Side chain replacements in a minibinder against a GGDEF domain-containing protein

The target was a GGDEF domain-containing protein from an Actinomycetes bacterium.

Target sequence: MSDNPEFSHSPDFSHNGIRDDLTHSVAPPLFYLHVDRMIAGCMRNGHPFSLIDFTLPSDGTSQQVLDLAHSISLSMRKEDLCGRLGRYQFNVALGGDIRAGQELCKRVRASLLSEVTTHSAQWEKGESALDLFYRLDQLSEI

Starting minibinder: MSYREEVEKKIEEMLEELPEWFSGIDFSLFTDEDIEEIGEKVEKYGFRAMVYIRRLYDKKAAAKKQ

Modelled complex:
């Protein structure tokens, strides 16, 4: 029996600035900071960079959030970064192009029973991190 | 405390943790209607809403200078 009926269907979203309390994914402050660093690196070496959004339906459960976080963790490379930015939202910072991002989405979807919505945006040279997040948010209709 | 004050306080708390590219938002540029939408996005999207808020502020600031 759940400790609080109001939270039986809604996952908690809280963190310590470094790690998400529920999933141990990177917390938003650290995720945003690290994206800046990754873009700076990709600018120097010419490597592609992409952001991927994974969103669960608004009626998702804590278990579905945990399952998604686990699937992402198993599907991404060690140098990639996964942040939980909202109750139902994860972003992956991927050192790869849009095709690599699409392949990651396929691997994650293949390991899940629940529905997940995905969108991807590839960083374009000269774009700030904020510009890239904006394009991703427009694709996600935020 | 008013709804506006609640939303602004929550955003200020989030901003204390975030990179400088989210800083410098003057909430006086937001109408009550803007604040209502911002509050709804923060509730729905959490920290992901900060990109929306930054972009809305930039639009308001640009329009004021014209």

All structures and outcomes here were computed, and none was confirmed by experiment.

In step 1, the binder replacement F22Y was predicted to be detrimental to binding relative to the running best, then the starting design. The loop residue F22 had rested against target Y32, whereas tyrosine only grazed target Y32 and L130. Binder W21 also lost target A129, and binder F47 lost its backbone hydrogen bond to target Y32. The added hydroxyl may have fitted poorly on this largely nonpolar patch, and F22 stayed.

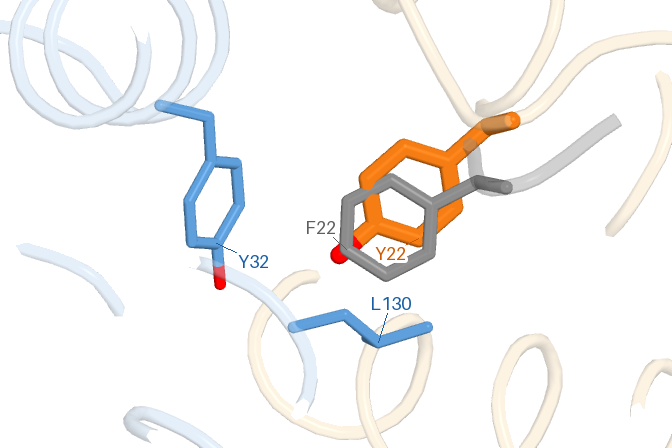
Binder F22Y beside target Y32 and L130, with the old side chain gray, the new one orange and the target residues blue. Throughout, dashed lines are the polar contacts of just the one model drawn; the text counts only contacts that most of the models share.

In step 2, the L18I variant's modelled affinity seemed lower than that of the running best. Leucine, in the same binder loop, had packed against target Y32, but isoleucine hardly reached target P29 or Y32. The salt bridge from binder R55 to target D131 also disappeared. Both side chains are hydrophobic, so shape was the likelier problem, since isoleucine branches closer to the backbone. Leucine was retained.

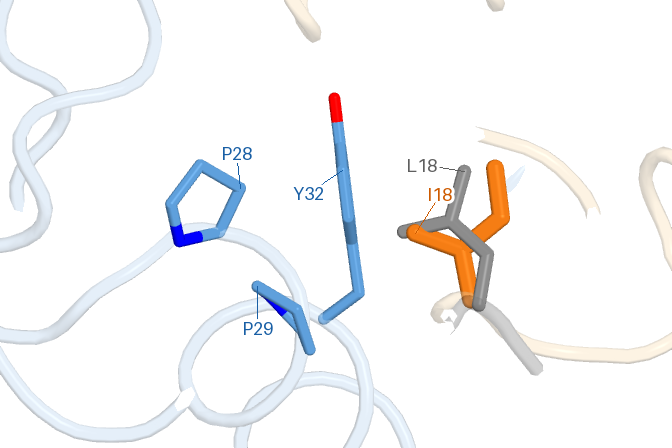
Binder L18I with target P28, P29 and Y32.

Step 3 was Y45F, and as far as predicted binding went, it was strongly detrimental. Y45, on the binder's second helix, had lain against target Q89 and I142. The variant could not be placed reliably on the target, so there were no new contacts to explain why removing a hydroxyl cost so much. It was dropped.

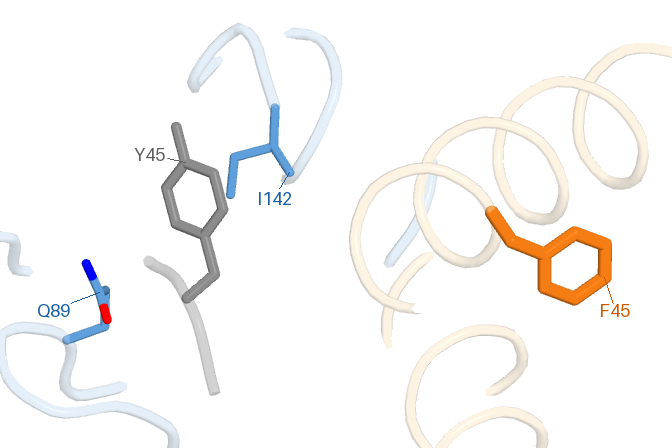
Binder Y45F, laid onto the earlier design's pose, with target Q89 and I142.

In step 4, E17A/L18D made the binder far inferior to the running best in terms of expected binding. Binder E17 had contacted target P29 and binder L18 had contacted target Y32, but the variant had no dependable binding position. A charged aspartate would plausibly suit that nonpolar surface badly, although the two replacements were not separated. Neither was kept.

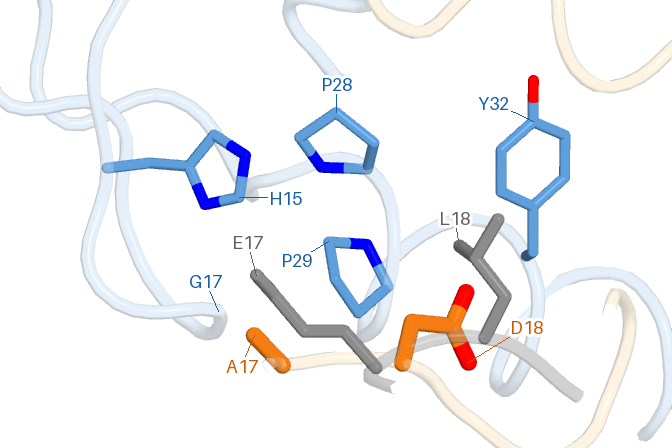
Binder E17A/L18D with target H15, G17, P28, P29 and Y32.

Step 5 put E17G on the binder: predicted binding went sharply up versus the running best. Glutamate had leaned on target P29, which glycine only brushed. Meanwhile, binder F47 gained packing against target L85, and binder R48 lost its backbone hydrogen bond to that residue. Glycine may have let the loop settle more comfortably, or removed a charge from beside a nonpolar ring, but the contacts alone did not explain so large a gain. E17G became the running best.

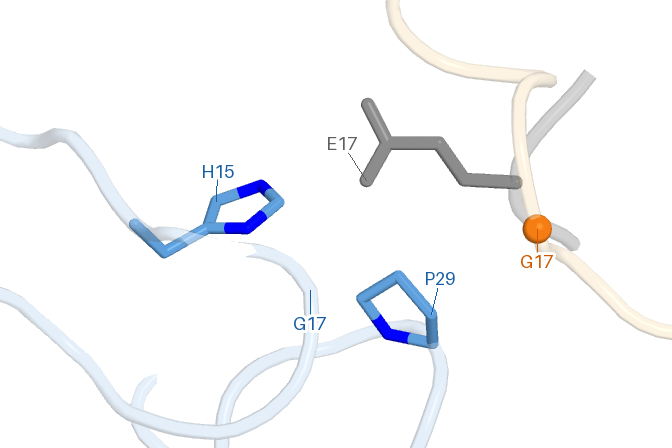
Binder E17G with the target's H15, G17 and P29.

In step 6, L18H was predicted to be very detrimental to binding relative to the running best. Leucine now spanned target P29 and Y32, while histidine held only P29. Binder P19 picked up target P29, but binder F47 lost target F13 and H15, and binder E43 lost its salt bridge to target R87. A flat, polar ring was presumably a poor substitute for an aliphatic chain here, and the variant was discarded.

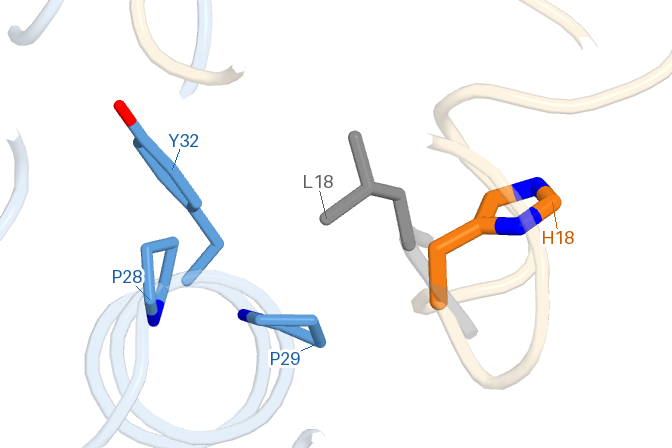
Binder L18H with target P28, P29 and Y32.

In step 7, the W21L variant's computed affinity appeared lower than that of the running best. From the binder loop, tryptophan had bridged target Y32 and D36 on one helix and A129, L130 and F133 on another. Leucine kept only target D36. It was apparently too small to cover the hydrophobic surface that the indole reached, so W21 remained.

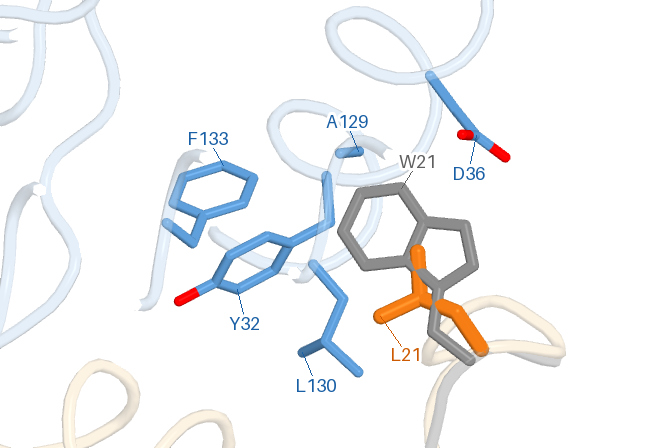
Binder W21L with target Y32, D36, A129, L130 and F133.

Step 8 was K44Y, which for modelled binding was highly detrimental. Lysine, on the binder's second helix, had only skimmed target Q89. Tyrosine packed against target S58 and Y88 and hydrogen bonded to the backbone of target L56, while its own backbone bonded to target Q89. These contacts did not account for the loss, a reminder that touching more of the target need not help. K44 was kept.

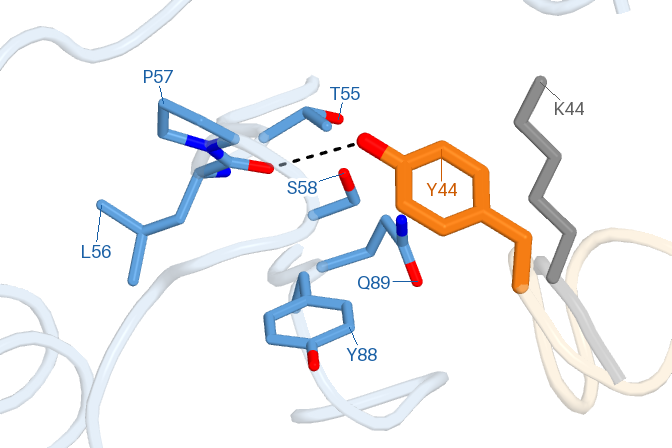
Binder K44Y with target T55, L56, P57, S58, Y88 and Q89.

In step 9, E16R/G46N left the binder about on par with the running best in terms of predicted binding. Binder position 16 scarcely met target P29 with either side chain. Binder G46 had lightly touched target L85 and G86, whereas asparagine packed against target F13 and G86 and hydrogen bonded to the backbone of target R87. Losses elsewhere may have offset this: binder E43 gave up its salt bridge, and binder R48 lost packing with target D53 and a hydrogen bond to target S140. The pair was not carried forward.

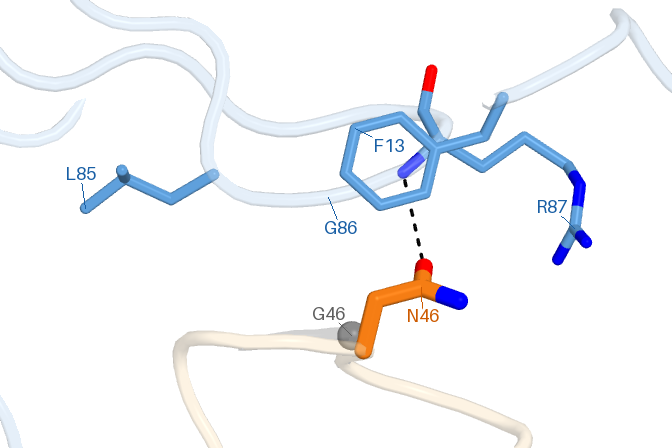
Binder G46N with target F13, L85, G86 and R87.

Step 10 put L18M/F47Y on the binder: expected binding went up versus the running best. Methionine, flexible and hydrophobic, preserved leucine's contacts with target P29 and Y32. On the binder's third helix, Y47 kept phenylalanine's packing against target F13, H15, P28 and L85 and its backbone hydrogen bonds to target Y32 and L85. It stopped packing against target Y32 but added a hydrogen bond to target H15. Binder P19 gained target L33, and binder W21 lost target D36. The bond to histidine was a plausible contributor, but neither replacement was tested alone. Both entered the running best.

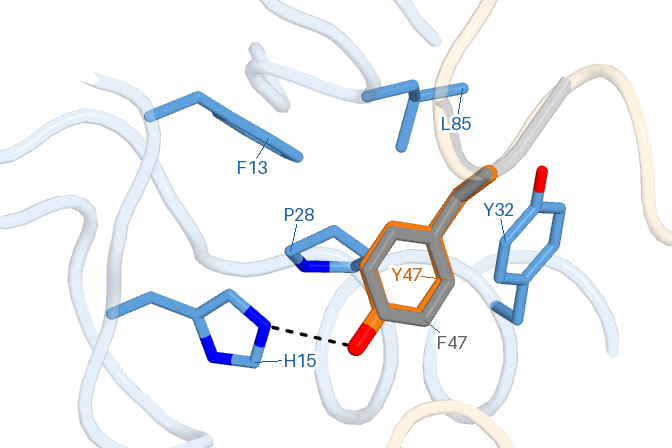
Binder F47Y with target F13, H15, P28, Y32 and L85.

In step 11, K41N was predicted to be roughly neutral for binding relative to the running best. At this position on the binder's second helix, lysine and asparagine alike made only glancing contact with target I142, suggesting a peripheral site. Binder K44 lost a backbone hydrogen bond to target Q89 at no evident cost. The running best was unchanged.

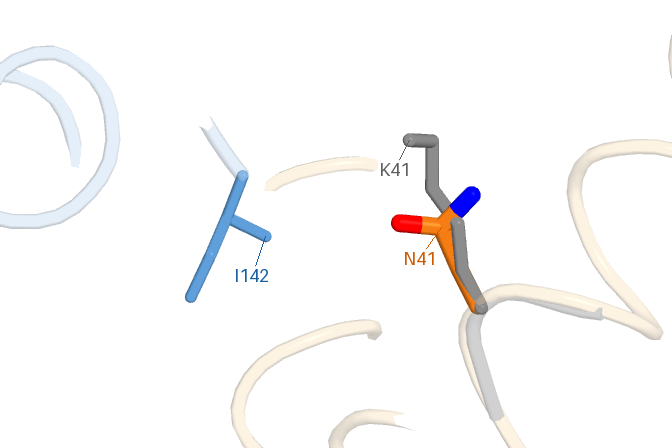
Binder K41N with target I142.

In step 12, the Y47P variant's modelled affinity seemed far lower than that of the running best. Proline still met target F13 and P28, but lost target H15 and L85 and all of tyrosine's hydrogen bonds. Binder R48 regained its backbone bond to target L85 while losing packing with target D53, and binder M18 reached target P28. Proline has neither an aromatic ring nor a backbone NH, so it probably undermined both packing and backbone pairing. Y47 stayed.

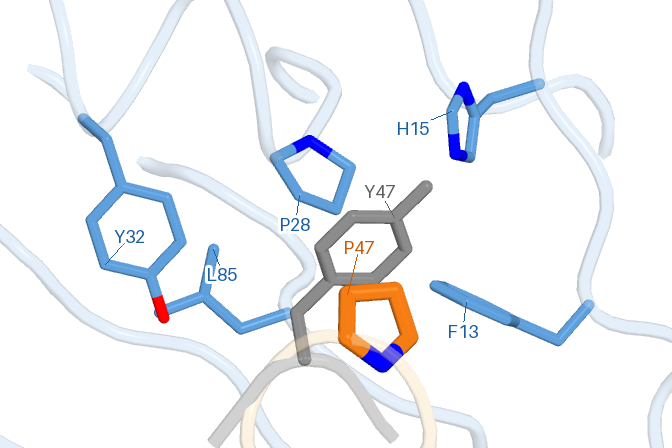
Binder Y47P with target F13, H15, P28, Y32 and L85.

Step 13 tried Y45F on the updated binder, and as far as computed binding went, it was about neutral. Either ring lay against target I142, and binder R48 gained contact with target L136. The hydroxyl thus looked dispensable here, and the contrast with step 3 suggested that its importance depended on the surrounding design, or that the earlier prediction was fragile. The replacement was not adopted.

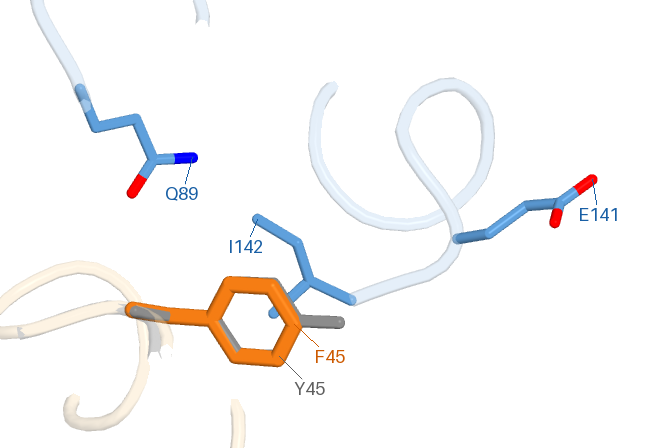
Binder Y45F with target Q89, E141 and I142.

In step 14, E43F left the binder roughly level with the running best in terms of expected binding. Glutamate, on the binder's second helix, had formed a salt bridge with target R87, which phenylalanine merely grazed. That ion pair apparently contributed little, as is common when water competes for the charges. E43 was left in place.

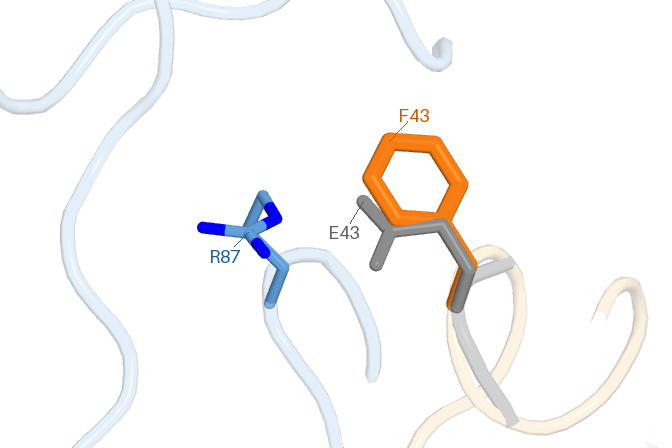
Binder E43F with target R87.

Step 15 put R55K on the binder: predicted binding rose versus the running best. Arginine, on the binder's third helix, had by then lost its original salt bridge and packed only against target Y134. Lysine lay along target L130 and Y134 and paired with target D131. The shorter chain may have positioned its charge better while its methylenes covered the nonpolar neighbours. The gain came although binder W21 lost target Y32, binder V51 lost target L130, and binder K44 lost its backbone bond to target Q89. R55K was carried forward.

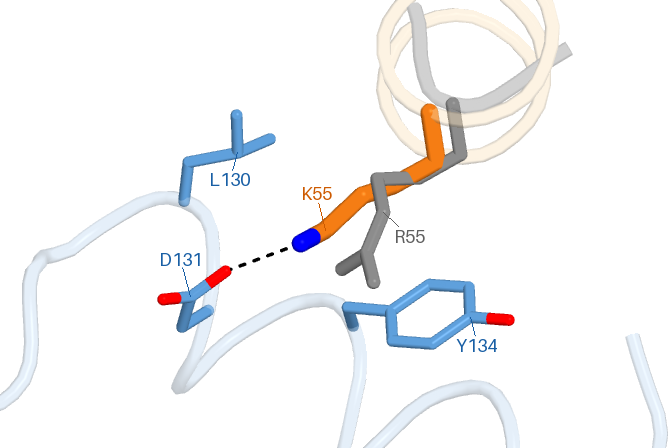
Binder R55K with target L130, D131 and Y134.

In step 16, Y45L/V51Y was predicted to be severely detrimental to binding relative to the running best. Binder L45 kept the contact with target I142. V51, on the binder's third helix, had sat against target F133 and Y134, and tyrosine added target Y32 and D137, hydrogen bonding to Y32. Binder W21 and Y47 regained packing with target Y32, but Y47 lost its backbone bond to it. Binder R48 and R54 lost packing with target D53 and L130, respectively. The larger residue at 51 may have crowded the interface, though Y45L could have shared the blame. Neither was kept.

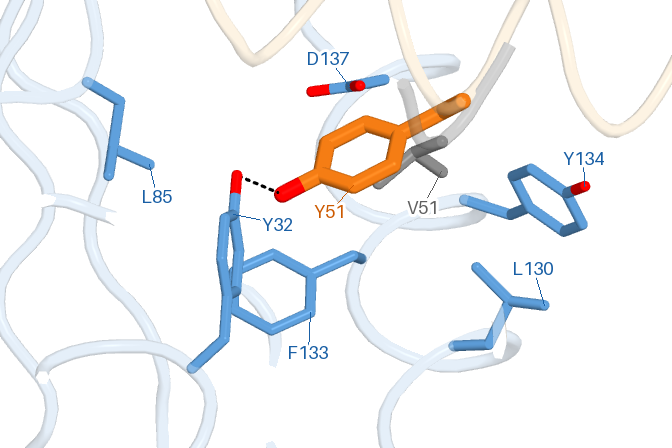
Binder V51Y with target Y32, L85, L130, F133, Y134 and D137.

The best design overall carried E17G/L18M/F47Y/R55K. Its interface was modelled with confidence, and it was predicted to bind far better than the start.

Final sequence: MSYREEVEKKIEEMLEGMPEWFSGIDFSLFTDEDIEEIGEKVEKYGYRAMVYIRKLYDKKAAAKKQ

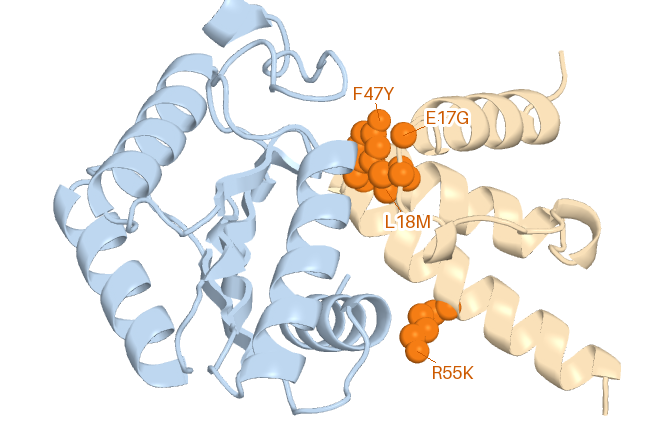
The whole final complex, with the target pale blue, the binder pale orange and the side chains that differ from the start as orange spheres.

For this target, the predictions favored a binder loop that covered the nonpolar surface around target P29, Y32, L130 and F133. On the binder, that meant glycine at 17, leucine or methionine at 18, tryptophan at 21 and phenylalanine at 22. They also favored an aromatic residue at binder position 47, seated among target F13, H15, P28 and L85, with its backbone free to hydrogen bond to target Y32 and L85. Further along that helix, the best design had R48 pairing with target D53 and D137 (a residue never itself replaced), a compact valine at 51, and lysine at 55 reaching target D131.

Binder positions 41 and 43 tolerated the replacements tried, while position 45, against target I142, gave mixed results. On the binder, the predictions disfavored beta-branched or polar residues at 18, a smaller side chain at 21, a hydroxyl at 22, tyrosine at 44, proline at 47 and, less certainly, extra bulk at 51.